Target, a coenzyme Q-binding protein COQ10 START domain-containing protein from Methylococcales: MSSFHKQVTVHYTADQMYELVNDINAYSTFIPLCVSSEVHEQDHKLRATIKIAKGKIGFGFTTVNTMEKGRSITMNLENGPFKTLKGVWQFNPLGTEECIISLHFDFDFSNKLLGVALGGLFKQLCDSMVESFRKQAAVRYG

Starting design, a 64-residue minibinder: DFFEAFIIVAEGLEELMEENGDDPDDEDELEEFMVRQLKNAGFDEEDIEEIVEFFREALEELFQ

The two are predicted to dock like this:
């Protein structure tokens, strides 16, 4: 079992950052390594499919997302090269114009080979996502 | 499509490792298996070589 955790304080409200992070269709326009991102509803479940790549090496995964508006997004694995994957975004207000955004993932790849081969790429994605949202907030909100 | 190749390799390796129990004991067998699966899926030799080379480094690390 591997894990990733990162948090940053930003000068934007929790509602603002929640809306930015939950706009999954926009990810491929500003997140490095994300080459496509889609959201669709099937069987009354909200699904997000993310494809990441560095050069010709990449993979895709799909999560079923559960949201607590303005506070959290929980991502549970539906499809991908993982034995297990669970992620959580949290948006914690810090006064009236700031919040702490945090990302946590627990994951195991389907086998050891995939873990050795792709673990670094996935952690790079997670790290770049947090930084990309911090930067994109300035683009979207000023 | 590189994403399809990845899924094919991941699913095939998972099945092969289940059949052998724990870890594979033959790096060449795993590589030959990857090549077979990708050929059966219709990938050309250039793409197969790139995909296998990517995983070869991981195989070397795994068997060290």

The target site combines strand residues (I52, A53, I57, G58, F59), a largely hydrophobic helical surface (K112, L113, L114, V116, A117, L118) and loop residues (K56, P81, S110, N111). Every structure and effect reported here is predicted by computation, not measured. Below, residues belong to the binder unless assigned to the target. The starting design, which has no reliable placement on the target, is the first lead.

## Step 1

D23->S in a loop and A58->L in helix 3 have a negative predicted effect. Neither design docks convincingly, so contacts cannot explain the difference. Both swaps are dropped.

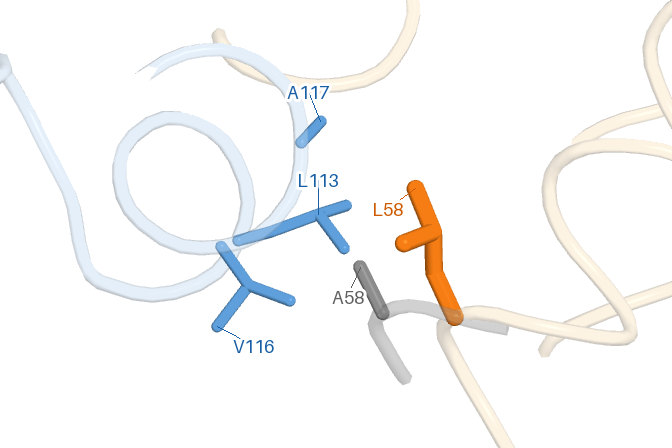
A58->L, with the old side chain in gray, the new one in orange and target L113, V116 and A117 in blue. Throughout, dashed lines are the polar contacts of just the one model drawn; the text follows the consensus of the predictions, so the two can differ.

## Step 2

For E14->S in helix 1 and E61->K in helix 3, the predicted effect is positive. The binder now takes a defined position, with S14 against target N111 and K61 against target V116. Removing two carboxylates from a very acidic binder may ease its approach, though neither swap is isolated. Both are kept.

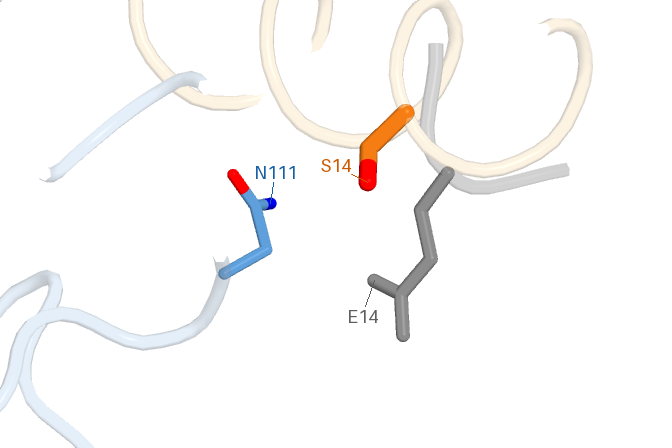
E14->S beside target N111, with the old binder overlaid on the new pose.

## Step 3

F6->M in helix 1 and A58->P in helix 3 give a negative predicted effect and are discarded. In the current lead, F6 meets target I57 and L118, and A58 meets target A117. The variant loses its defined placement, plausibly because proline disrupts helix 3, though M6 may contribute.

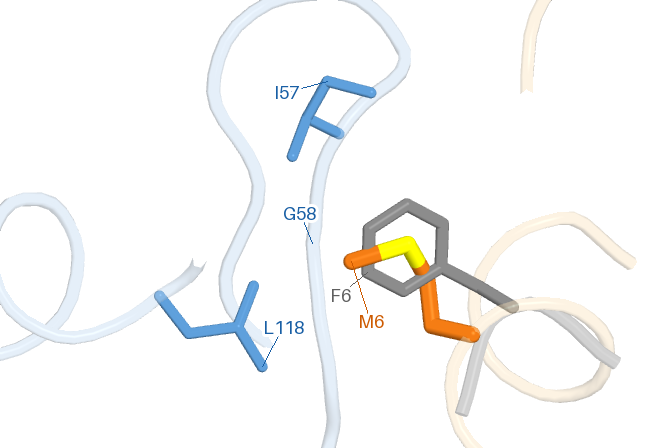
F6->M with target I57, G58 and L118.

## Step 4

The predicted effect of F55->H and L62->I, both in helix 3, is strongly negative. Beforehand, F55 rests on target L113 and L62 on target K112; afterwards, no dependable pose remains. Polar histidine may suit the leucine poorly, and β-branched isoleucine may fit the helix less well. Neither is kept.

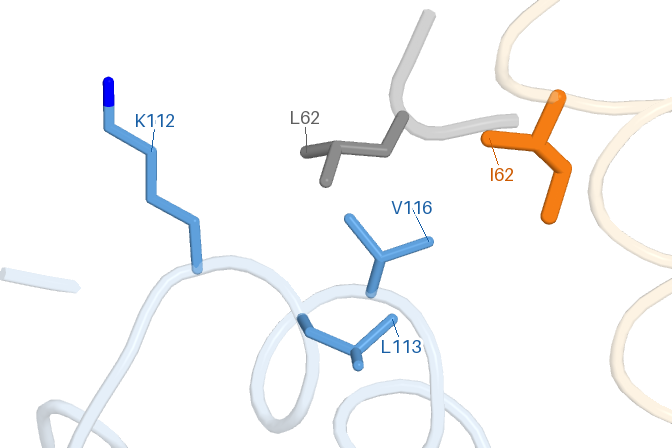
L62->I near target K112, L113 and V116, with the variant overlaid on the earlier pose.

## Step 5

Pairing I7->L in helix 1 with F54->L in helix 3 has a negative predicted effect, so the current lead stands. Its I7 contacts target F59 and P81, while F54 spans target I57, A117 and L118. The variant cannot be placed reliably, perhaps because the smaller L54 bridges strand and helix less well.

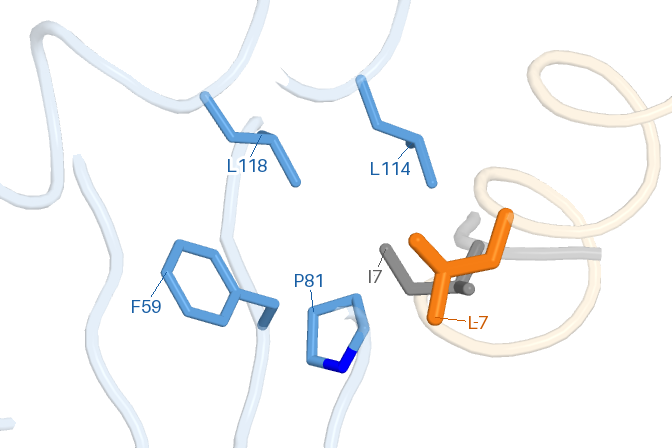
I7->L among target F59, P81, L114 and L118.

## Step 6

E11->N, alone in helix 1, has a positive predicted effect and is retained. Glutamate only grazes target S110, N111 and L114, whereas asparagine hydrogen-bonds to target N111. The shorter, neutral amide appears better matched to this polar loop. Elsewhere, L62 gains contact with target L113.

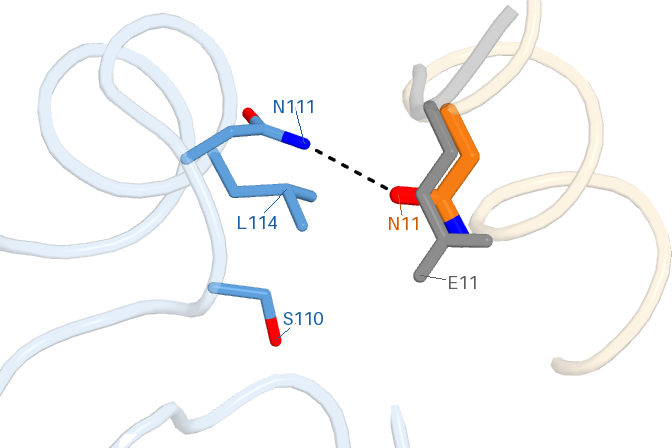
E11->N facing target S110, N111 and L114.

## Step 7

With A41->M in helix 2 and E50->F and F55->L in helix 3, the predicted effect is positive, and all three carry forward. F50 keeps the glutamate's contact with target K56 and adds target I57, a suitable hydrophobic partner for a ring. Position 41 stays off the interface, and position 55 still just brushes target L113.

Meanwhile, F3 trades target K51 for target I57, D47 loses its packing against target K56, and F54 leaves target L118. F50 is a plausible source of the gain, but it is not tested alone.

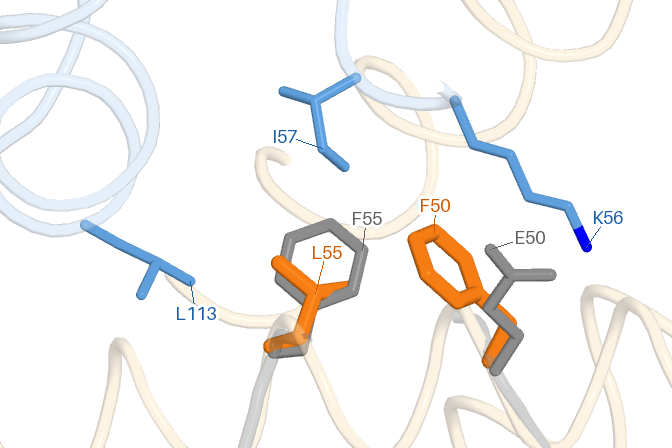
E50->F and F55->L with target K56, I57 and L113, the old binder overlaid on the new pose.

## Step 8

A58->Q in helix 3 has a neutral predicted effect and is not adopted. Either side chain lies against target A117, suggesting room for a longer polar residue but no reward for it.

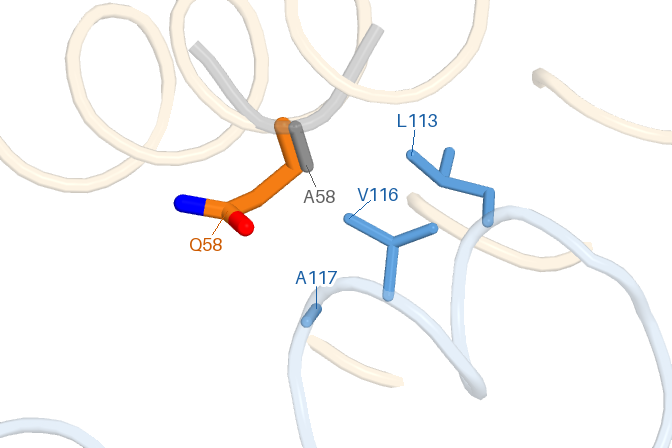
A58->Q near target L113, V116 and A117.

## Step 9

The predicted effect of F6->I in helix 1 is positive, and the swap joins the current lead. The ring's contact with target L118 gives way to glancing contacts with target K56 and I57, while neighboring I7 gains target L114. The smaller residue may help indirectly, by letting helix 1 settle differently.

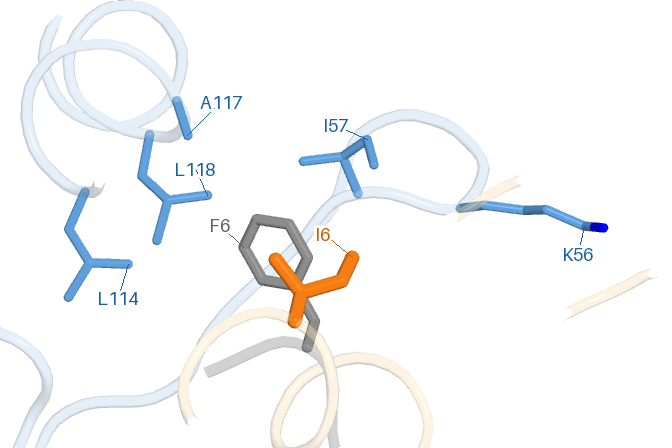
F6->I with target K56, I57, L114, A117 and L118.

## Step 10

F3->P and L13->A in helix 1, with A58->Q in helix 3, have a negative predicted effect and are dropped. F3 covers target A53, K56, I57 and G58, of which proline retains only G58. A13 scarcely reaches target L113, the leucine's partner, while Q58 stays on target A117. I7 gains target F59 and L118, apparently too little to offset the lost packing.

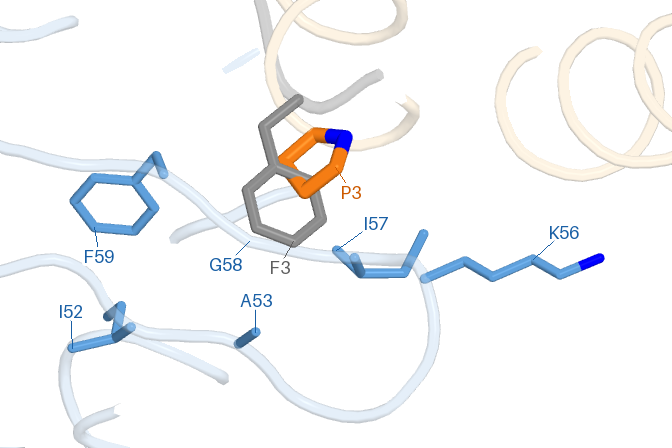
F3->P beside target A53, K56, I57 and G58.

## Step 11

For F2->V, I7->L and N11->T, all in helix 1, the predicted effect is neutral, and none is kept. L7 preserves contact with target P81 and L114, but V2 withdraws to the edge of target K56, and T11 loses the hydrogen bond to target N111. The contacts do not explain why these losses cost so little.

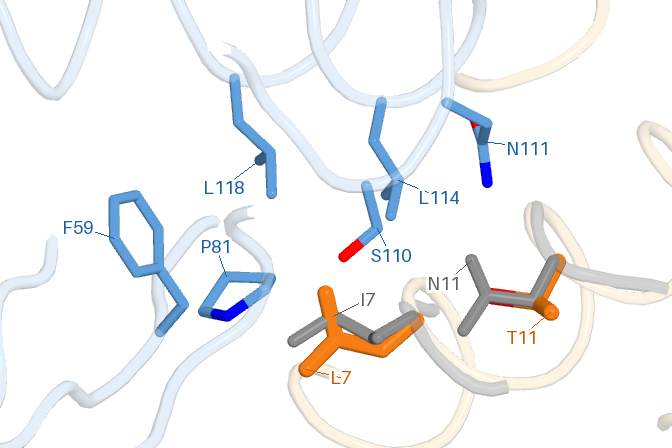
I7->L and N11->T with target P81, S110, N111 and L114.

## Step 12

I8->Q in helix 1 makes no appreciable predicted difference, leaving the current lead in place. Neither residue steadily contacts the target, which probably explains the tolerance for polarity.

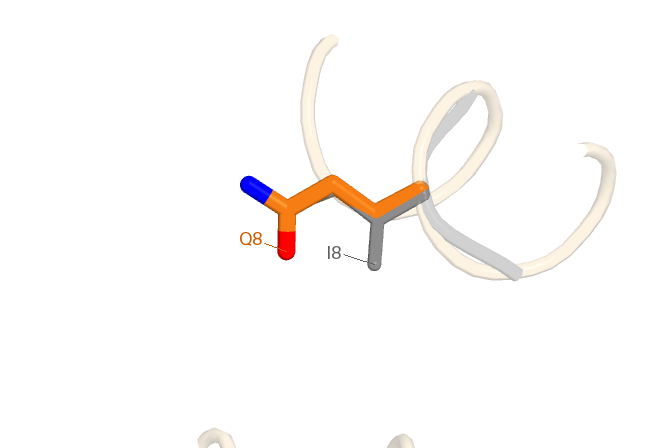
I8->Q, with no target residue near enough to draw.

## Step 13

Together, F2->V in helix 1 and Q37->E in helix 2 have a neutral predicted effect and are set aside. Position 37 remains outside the interface. Valine again loosens the contact with target K56, so the F2 ring seems dispensable.

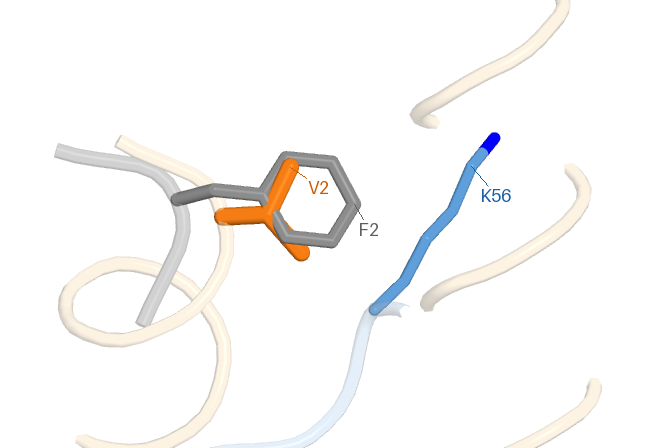
F2->V next to target K56.

## Step 14

For F3->I in helix 1, the predicted effect is negative, and F3 stays. Isoleucine gives up target A53, K56 and I57, keeps target G58 and adds target F59. Its branched shape may sit less comfortably on this strand than a flat ring does.

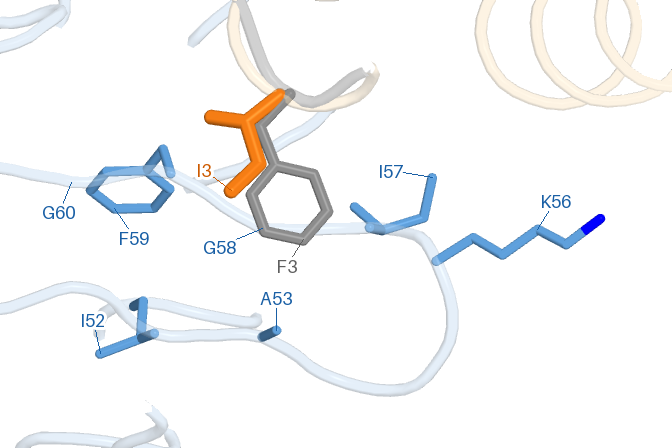
F3->I with target A53, K56, I57, G58 and F59.

## Step 15

M17->I in helix 1 and A58->Q in helix 3 are neutral in predicted effect. Position 17 loses a marginal contact with target L113, while Q58 reaches target V116 as well as A117. These changes may be minor or may cancel. Neither is adopted.

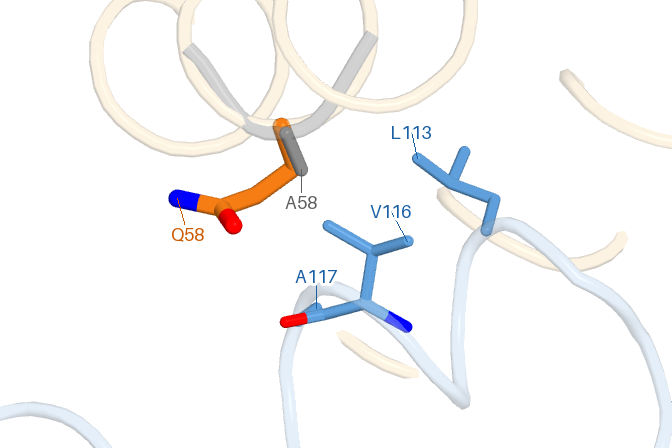
A58->Q alongside target L113, V116 and A117.

## Step 16

The predicted effect of V9->I in helix 1 is neutral, and V9 remains. Neither side chain has a persistent target partner, so the extra carbon presumably adds nothing to the interface.

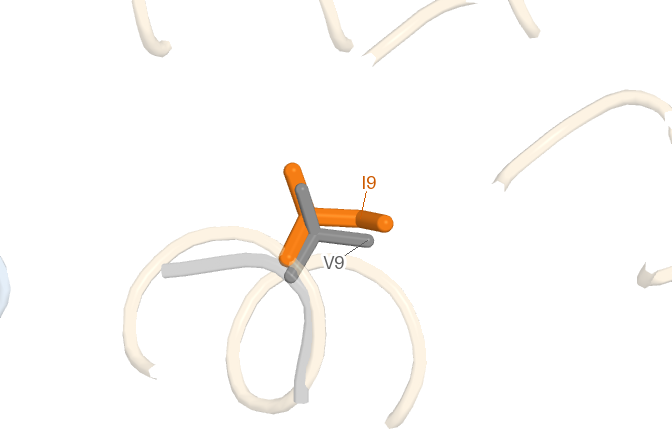
V9->I, with no target residue within drawing range.

## Step 17

Alone, F3->P in helix 1 has a neutral predicted effect and is not kept. Contact shrinks from target A53, K56, I57 and G58 to G58 only, so lost coverage cannot by itself explain the cost of isoleucine. Proline's compatibility with a helix's first turn may compensate. Since F3->P and A58->Q are each neutral alone, L13->A is the likeliest liability in step 10.

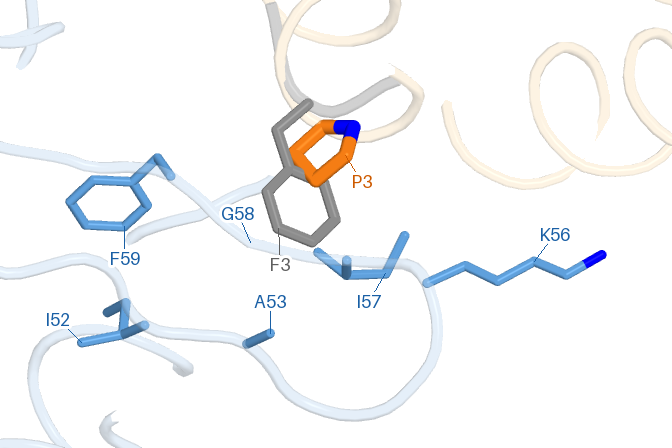
F3->P with target I52, A53, K56, I57, G58 and F59.

## Final design and target preferences

The best design is the lead from step 9, with a large positive predicted effect relative to the start. It carries F6->I, E11->N, E14->S, A41->M, E50->F, F55->L and E61->K.

Final sequence: DFFEAIIIVANGLSELMEENGDDPDDEDELEEFMVRQLKNMGFDEEDIEFIVEFLREALEKLFQ

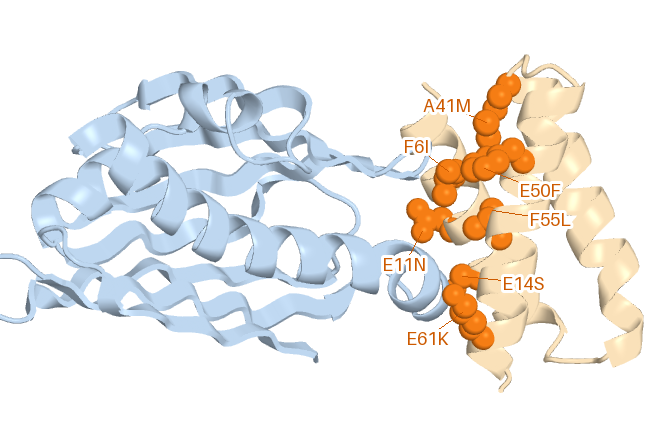
The final complex, with the target in pale blue, the binder in pale orange and side chains changed from the start as orange spheres.

The predictions favor a mostly hydrophobic face on helices 1 and 3. Aromatic F3, F50 and F54 gather around target I57, with F54 extending to target A117 and D47 forming a salt bridge to target K56 in the final model. Aliphatic I7 meets target P81 and L114, while A10, L13, L59 and L62 surround target L113, and K61 lies against target V116.

Single swaps support isoleucine over phenylalanine at position 6 and asparagine over glutamate at position 11. Small, neutral polar residues at 11 and 14 appear to suit target N111, although the hydrogen bond does not seem essential. Positions 2, 8, 9, 17 and 37 tolerate the changes tried, and 58 accepts alanine or glutamine. The predictions disfavor isoleucine at 3. Less certainly, because the evidence comes from combined swaps, they also disfavor alanine at 13, leucine at 54, proline or leucine at 58, and histidine at 55 paired with isoleucine at 62.